User: The target is an acyl-CoA thioesterase from a Clostridiales bacterium: MKYKYVHRVKYYETDKMGITHHSNYVRWMEEARVSAMDEMGYSFKKVEDLGFASPMLEYNVKIMHSSTFDDNVEVVVWISEYNGLKMKFGYEMFLNDKLIAKCESVHCFTNVKTGFPVRLNKSCKEIDDLFREVME

The starting binder is a nanobody: QVQLQESGGGLVQPGGSLRLSCAASGFTFRVLVMSWVRQAPGEGREWVSSISVSDGKTYYADSVKGRFTIARDNVKNTLYLLMDSLKSDDTAVYYCARFDVFEDELSWGQGTQVTVSS

The predicted pose of the binder on its target:
């Protein structure tokens, strides 16, 4: 299942030349990921209340075309890989239906009390089943 | 591949202090967390404390909170556990551990004995 989030580029996200600074694409990835988890019914607040955190292990960003102030960038996000221990999100960003960026992020789950990695297939069957169902 | 060596254990009286060290060799710091775990005679392993590699956040079991301090020296590649106000219940073999999420691999050393006894 793919989820959609729209980010309107802020003036402070642009450089002196009016072009979106590359660091903001990573922030938009987070915004889209948070929105997708909300739509799944497992907000990050709810996940924390269940005893888990989901730190990012790595990411990449490929910028194909620029964006600027007041652009409406559509971020399409989905779970591309999941095995109970690690999860990868895929992202595609569009401006007026044109692909402008492709991204990936890799995460794991940790116990909030110990900081230690957990396997959701053993620790929370409901979330594990959901991620396996919606993964593309 | 990865070798973890614990040291600093010994015999101490109740109320005493010890500093444990864990030297690591042959591995990269691509791990999320490093931890101390202990095992008393005839018991299972008990998690004691962790430190997050990325942001330095520390975690403690309730039984040691306020008495134990975990710290890491990235330059020396060394993990420490400062133990104060030791009790007889702290008697155990202490192990340092790391989990490599990318390789799905848990590693620990041979352990160091801590004995709290009058």
């Amino acid at each position: 299942m793919k989820y959609k989030y729209v980010h309107r580029v802020k003036y402070y996200e642009t450089d002196k030349m009016g072009i979106t600074h590359h660091s903001n694409y990573v922030r938009w990835m987070e915004e889209a990921r948070v929105s997708a988890m909300d739509e799944m019914g497992y907000s990050f607040k709810k996940v924390e209340d269940l005893g888990f955190a989901s730190p990012m292990l790595e990411y990449n960003v490929k910028i194909m075309h620029s964006s600027t102030f007041d652009d409406n960038v559509e971020v399409v996000v989905w779970i591309s890989e999941y095995n109970g221990l690690k999860m990868k999100f895929g992202y595609e960003m569009f401006l007026n239906d044109k692909l402008i960026a492709k991204c990936e992020s890799v995460h794991c789950f940790t116990n909030v009390k110990t900081g230690f990695p957990v396997r959701l297939n053993k620790s929370c069957k409901e979330i594990d089943d959901l991620f396996r169902e919606v993964m593309e | 591949q990865v070798q973890l060596q614990e040291s600093g254990g010994g015999l101490v009286q109740p109320g005493g202090s010890l500093r444990l060290s864990c030297a690591a060799s042959g591995f990269t710091f691509r791990v999320l967390v490093m931890s101390w775990v202990r095992q008393a005679p005839g018991e299972g392993r008990e998690w004691v404390s962790s430190i997050s590699v990325s942001d330095g956040k520390t975690y403690y079991a309730d039984s040691v909170k306020g008495r134990f301090t975990i710290a890491r020296d990235n330059v020396k590649n060394t993990l420490y556990l400062l133990m104060d106000s030791l009790k007889s219940d702290d008697t155990a073999v202490y192990y340092c551990a790391r989990f490599d999420v990318f390789e799905d691999e848990l590693s620990w050393g041979q352990g160091t004995q801590v004995t709290v006894s009058s």

How does it sit on the target?

Advisor: All structures and binding effects here are computed, not measured. Numbering runs sequentially along each chain, without an antibody scheme.

The binder's V33, W47, S50 and Y59 gather around the target loop from K113 to F116. In CDR3, F99, V101 and F102 cover a largely hydrophobic patch that includes target L57, L85, C108 and P117, while binder D104 forms a salt bridge with target R119.

User: The first trial makes D104E and L106W in CDR3. Besides its salt bridge, D104 touches target L85, and L106 grazes target F116. How does binding compare?

Advisor: The variant is predicted to bind better, so both mutations carry forward. E104 keeps the old contacts and adds a hydrogen bond to target N83 and a salt bridge to K86. W106 lies against target F116 and P117, and binder V101 gains a backbone hydrogen bond to target K86. The longer acid and the broad ring may both help.

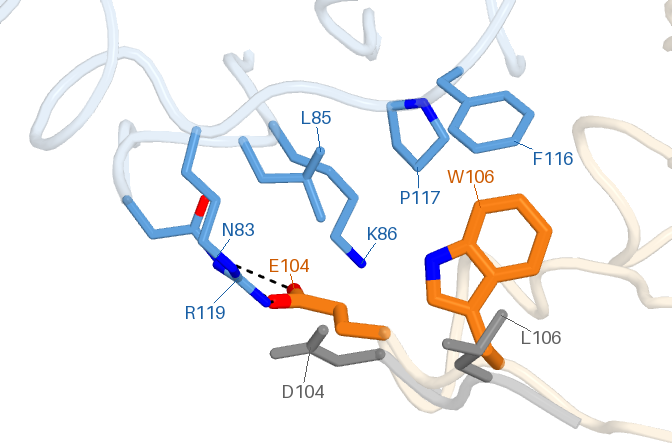
D104E and L106W near target N83, K86, F116 and R119, with old side chains gray, new ones orange and target residues blue. The close-ups each come from a single predicted structure, whose polar contacts are dashed; the description keeps to bonds found in a majority of the models.

User: Binder S50 hydrogen-bonds to the backbone of target T114, and V101 contacts target L57, K86 and C108. Does S50R with V101Y lose or gain affinity?

Advisor: It loses a great deal of predicted affinity. R50 bonds to the target backbone from V112 to T114, and Y101 reaches target L85 and P117, but binder Y59 loses target K113 and T114. The bulkier residues may disturb the fit despite their new contacts.

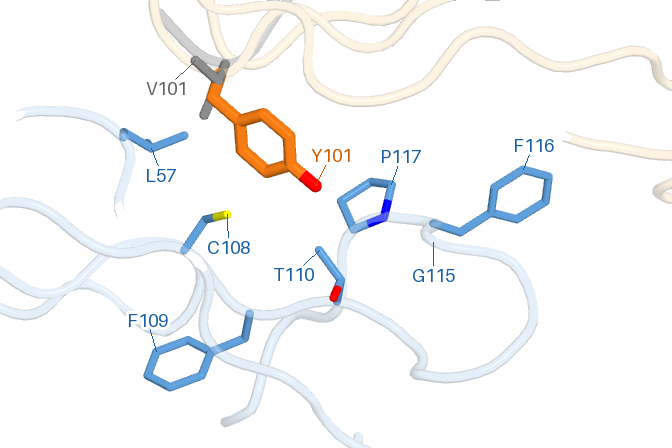
V101Y among target L57, C108, T110 and P117.

User: Is binding lost with S50K and F102Y? The serine holds target T114's backbone, while F102 only brushes target K86.

Advisor: Yes, predicted binding declines sharply. No reliable pose emerges, so contacts cannot explain it, though this is another loss with a long, positive residue at position 50.

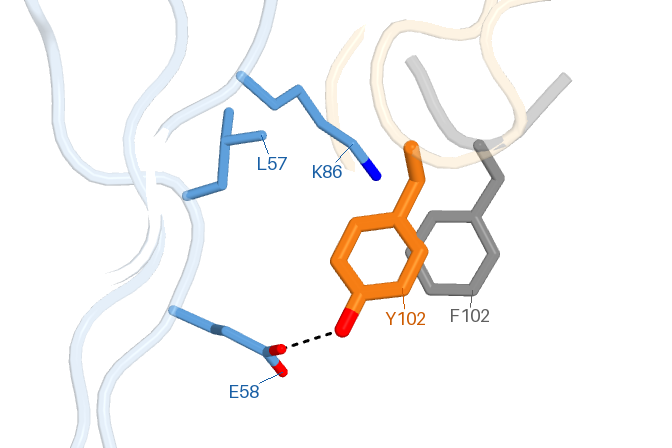
F102Y beside target L57, E58 and K86.

User: Binder V33 skims target G115 and P117, as F102 does K86. Do V33Y and F102D give the target a stronger partner?

Advisor: No, a weaker one is predicted. Y33 rests on target T110 and G115, but binder Y59 again loses target K113 and T114. D102 forms no salt bridge with target K86. Crowding of the target loop by the new tyrosine is one possible cause.

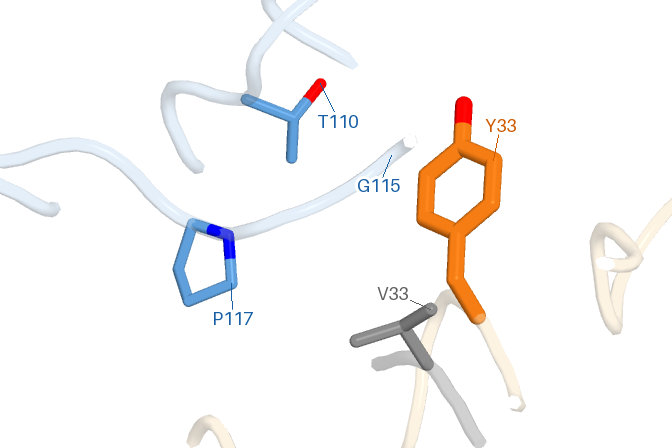
V33Y beside target T110, G115 and P117.

User: What are Y59G and F99M likely to do? Y59 lines target K113 to G115, and F99 sits on target L85 and P117.

Advisor: They are expected to diminish binding greatly. The binder cannot be placed with confidence, but removing two aromatic rings plausibly takes support from both patches.

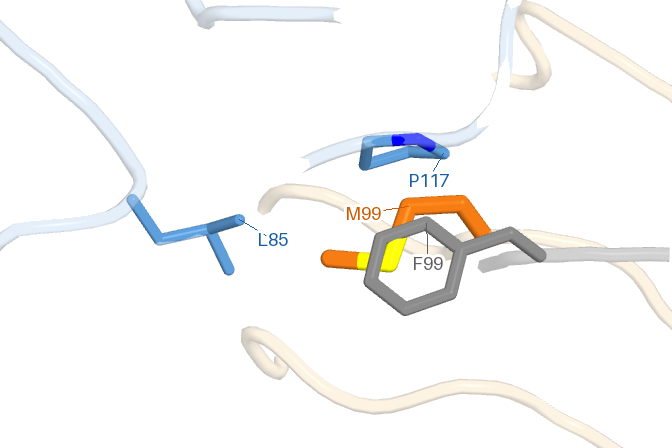
F99M beside target L85 and P117.

User: F99Y and W106N replace rings that share target P117 and touch L85 and F116, respectively. How does this variant compare with the best design so far?

Advisor: It binds far worse in the predictions. Y99 keeps only target P117, N106 makes no lasting contact, and binder V101 loses its hydrogen bond to target K86. This nonpolar surface probably suits neither an added hydroxyl nor a small amide.

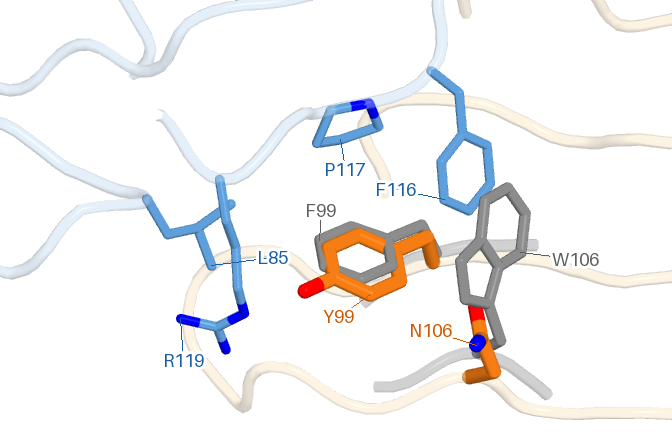
F99Y and W106N near target L85, F116, P117 and R119.

User: Binder S35 touches target F116, and E104 engages target N83, L85, K86 and R119. Does affinity rise or fall with S35N and E104D?

Advisor: Computed affinity falls steeply. N35 still meets target F116, but D104 loses target N83 and K86, and binder V101's backbone bond disappears. Aspartate seems too short to serve both positive residues, although S35N may share the blame.

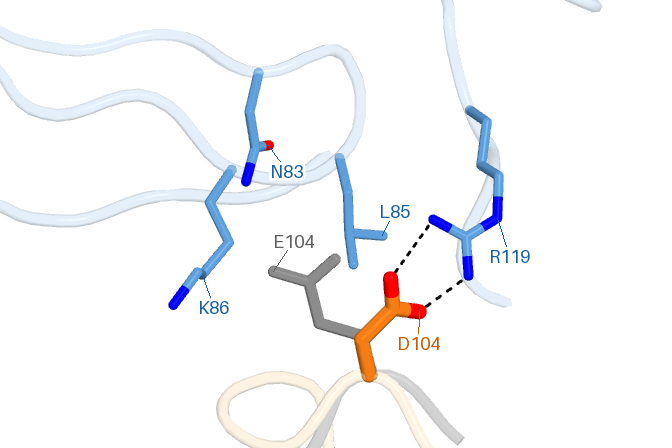
E104D among target N83, L85, K86 and R119.

User: Is binding lost with L32F and S52R? L32 leans on target T110 and P117, and S52 has no stable contact.

Advisor: Yes, modelled binding drops heavily. F32 adds target P55 and L57 to the old contacts, while R52 hardly reaches P55. The contacts do not explain the loss, so touching more residues is no guarantee of improvement.

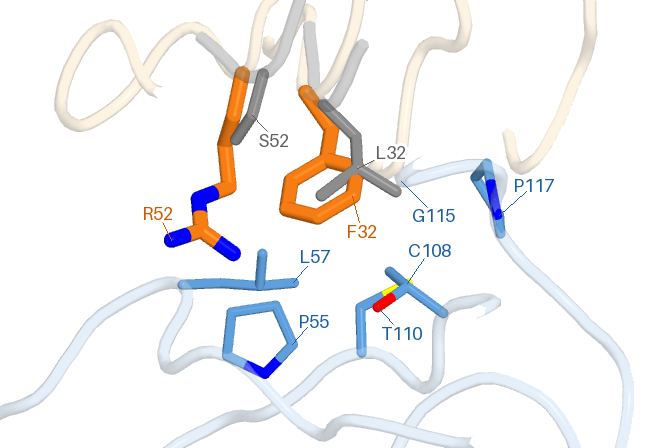
L32F and S52R near target P55, L57, T110 and P117.

User: L32Q changes that same leucine, and E104V replaces the acid bridging target K86 and R119. Is this a stronger partner?

Advisor: No, it is predicted to be much weaker, with no dependable pose. Valine cannot form salt bridges, and glutamine puts a polar group at a packing site, so either could be costly.

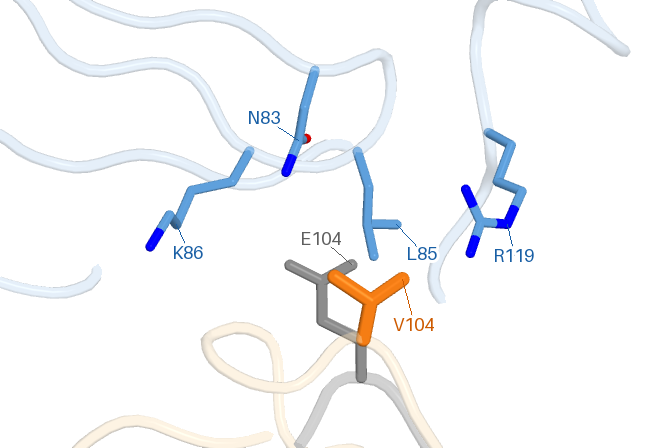
E104V among target N83, L85, K86 and R119.

User: What should L32W with V33H do? In CDR1, L32 contacts target T110 and P117, and V33 lightly touches target G115 and P117.

Advisor: The pair is expected to weaken binding severely. The pose is uncertain, so it is only a guess that two adjacent rings overfill the space beside the target loop.

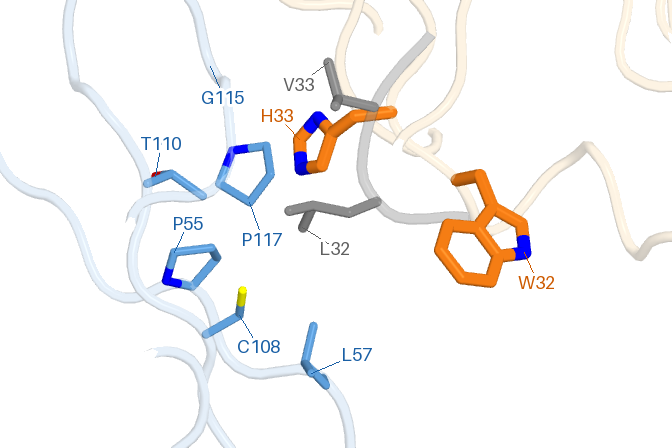
L32W and V33H laid onto the earlier design's pose, near target L57, T110, G115 and P117.

User: How does L32F with F102W compare? The leucine meets target T110 and P117, and F102 just grazes target K86.

Advisor: Its predicted binding is far worse, and there is no trustworthy pose to inspect. Every variant replacing binder L32 has lost ground, which casts suspicion on L32F without isolating it.

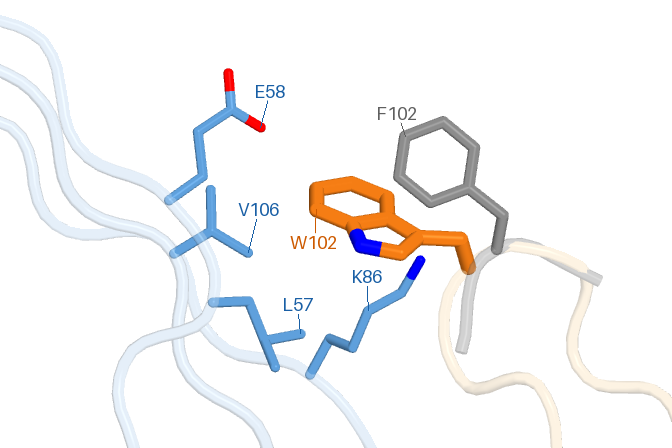
F102W beside target L57, E58, K86 and V106.

User: Binder S35 and W106 both touch target F116, and W106 also covers target P117. Do S35M and W106R lose or gain affinity?

Advisor: They lose much of the modelled affinity. Both new residues reach target F116, but R106 misses P117, and binder V101 and E104 lose their bonds to target K86. Arginine probably cannot replace tryptophan's broad nonpolar face, which may also steady CDR3.

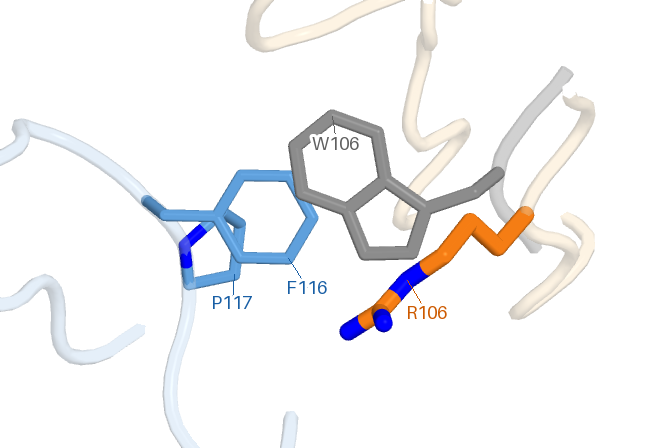
W106R beside target F116 and P117.

User: Is binding lost with V33I and E104A? V33 skims target G115 and P117, while E104 bonds to target N83, K86 and R119.

Advisor: Yes, a large decline is predicted, and the binder's placement is unclear. Alanine cannot make those side-chain bonds, a likely cost that fits the losses with aspartate and valine there.

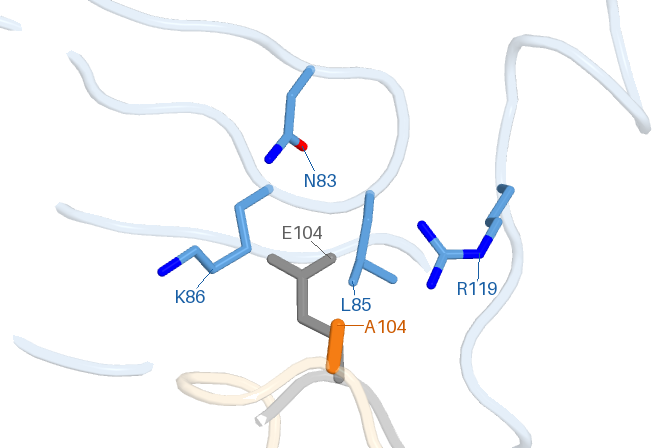
E104A among target N83, L85, K86 and R119.

User: Do S35M and F99M make a stronger partner? S35 meets target F116, and F99 meets target L85 and P117.

Advisor: No, a far weaker one by prediction. The methionines retain all those partners, so the contacts offer no clear reason. Flexible chains may simply fit less well than a compact serine and a rigid ring.

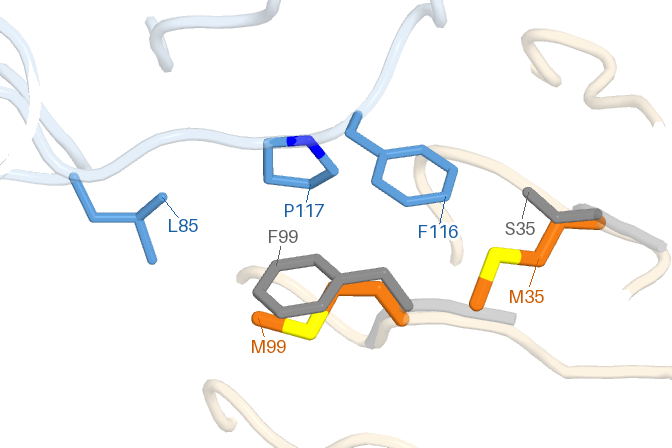
F99M and S35M near target L85, F116 and P117.

User: What are S54M and V101I likely to do? S54, in CDR2, has no lasting contact, and V101 sits against target L57, K86 and C108.

Advisor: They are predicted to enhance binding, making this the best design so far. M54 settles on target P55 and L57. I101 trades target L57 for L85, keeping C108 and the backbone bond to K86. The gain may come from wider hydrophobic coverage, a snugger fit at position 101, or both.

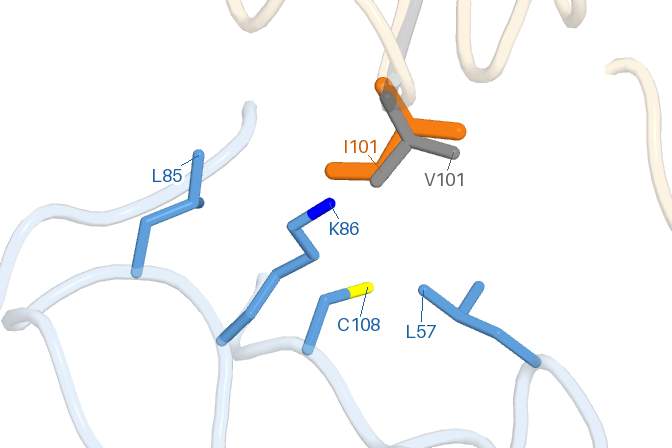
V101I among target L57, L85, K86 and C108.

User: How does adding F29S and F102W compare with that design? F29 has no steady partner, and F102 only brushes target E58 and K86.

Advisor: It is predicted to bind better, so both mutations stay. W102 spreads over target L57, E58, K86 and V106, and binder I101 picks up L57, although binder E104 loses a backbone hydrogen bond to target R119. S29 makes no stable contact, so the larger ring is the likelier contributor. F102W's earlier loss may therefore reflect its pairing with L32F, though the background also differs.

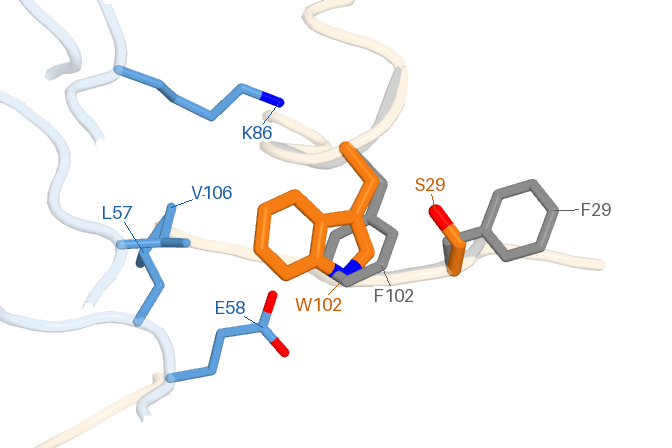
F102W and F29S, with target L57, E58, K86 and V106.

User: Which design is best overall?

Advisor: The one carrying F29S, S54M, V101I, F102W, D104E and L106W, which has a confidently modelled interface and is predicted to bind far better than the start: QVQLQESGGGLVQPGGSLRLSCAASGFTSRVLVMSWVRQAPGEGREWVSSISVMDGKTYYADSVKGRFTIARDNVKNTLYLLMDSLKSDDTAVYYCARFDIWEEEWSWGQGTQVTVSS

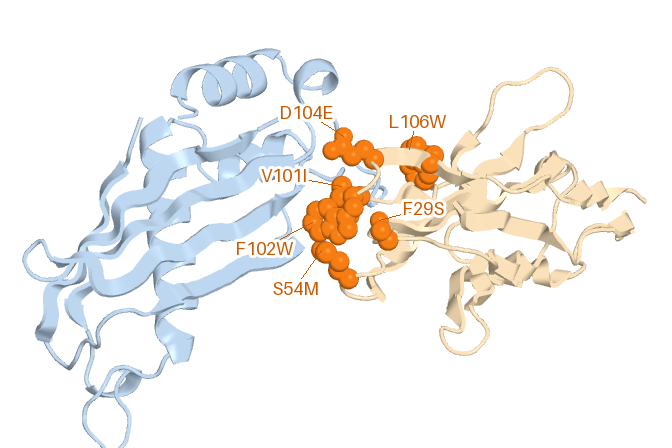
The final complex, with the target pale blue, the binder pale orange and side chains that differ from the start as orange spheres.

User: What does this target want from a binder?

Advisor: The predictions favor a hydrophobic CDR3 with one long acid. Binder F99 and W106 supply rings for target L85, F116 and P117. Binder I101 fits a branched aliphatic chain against target L57, L85 and C108, and W102 covers the target strands around E58 and V106. Glutamate at binder position 104 reaches target N83, K86 and R119 together.

Elsewhere, they favor a small S50 and aromatic W47 and Y59 on the binder to hold the target's T114 loop, a small S35 beside target F116, leucine at 32 against target P117, and methionine at 54 over target P55 and L57.

They disfavor enlarging binder residues 32, 33, 35 or 50, shortening or neutralizing E104, and replacing the rings at 59, 99 or 106. Because every trial pairs two mutations, each of these single-position preferences remains an inference.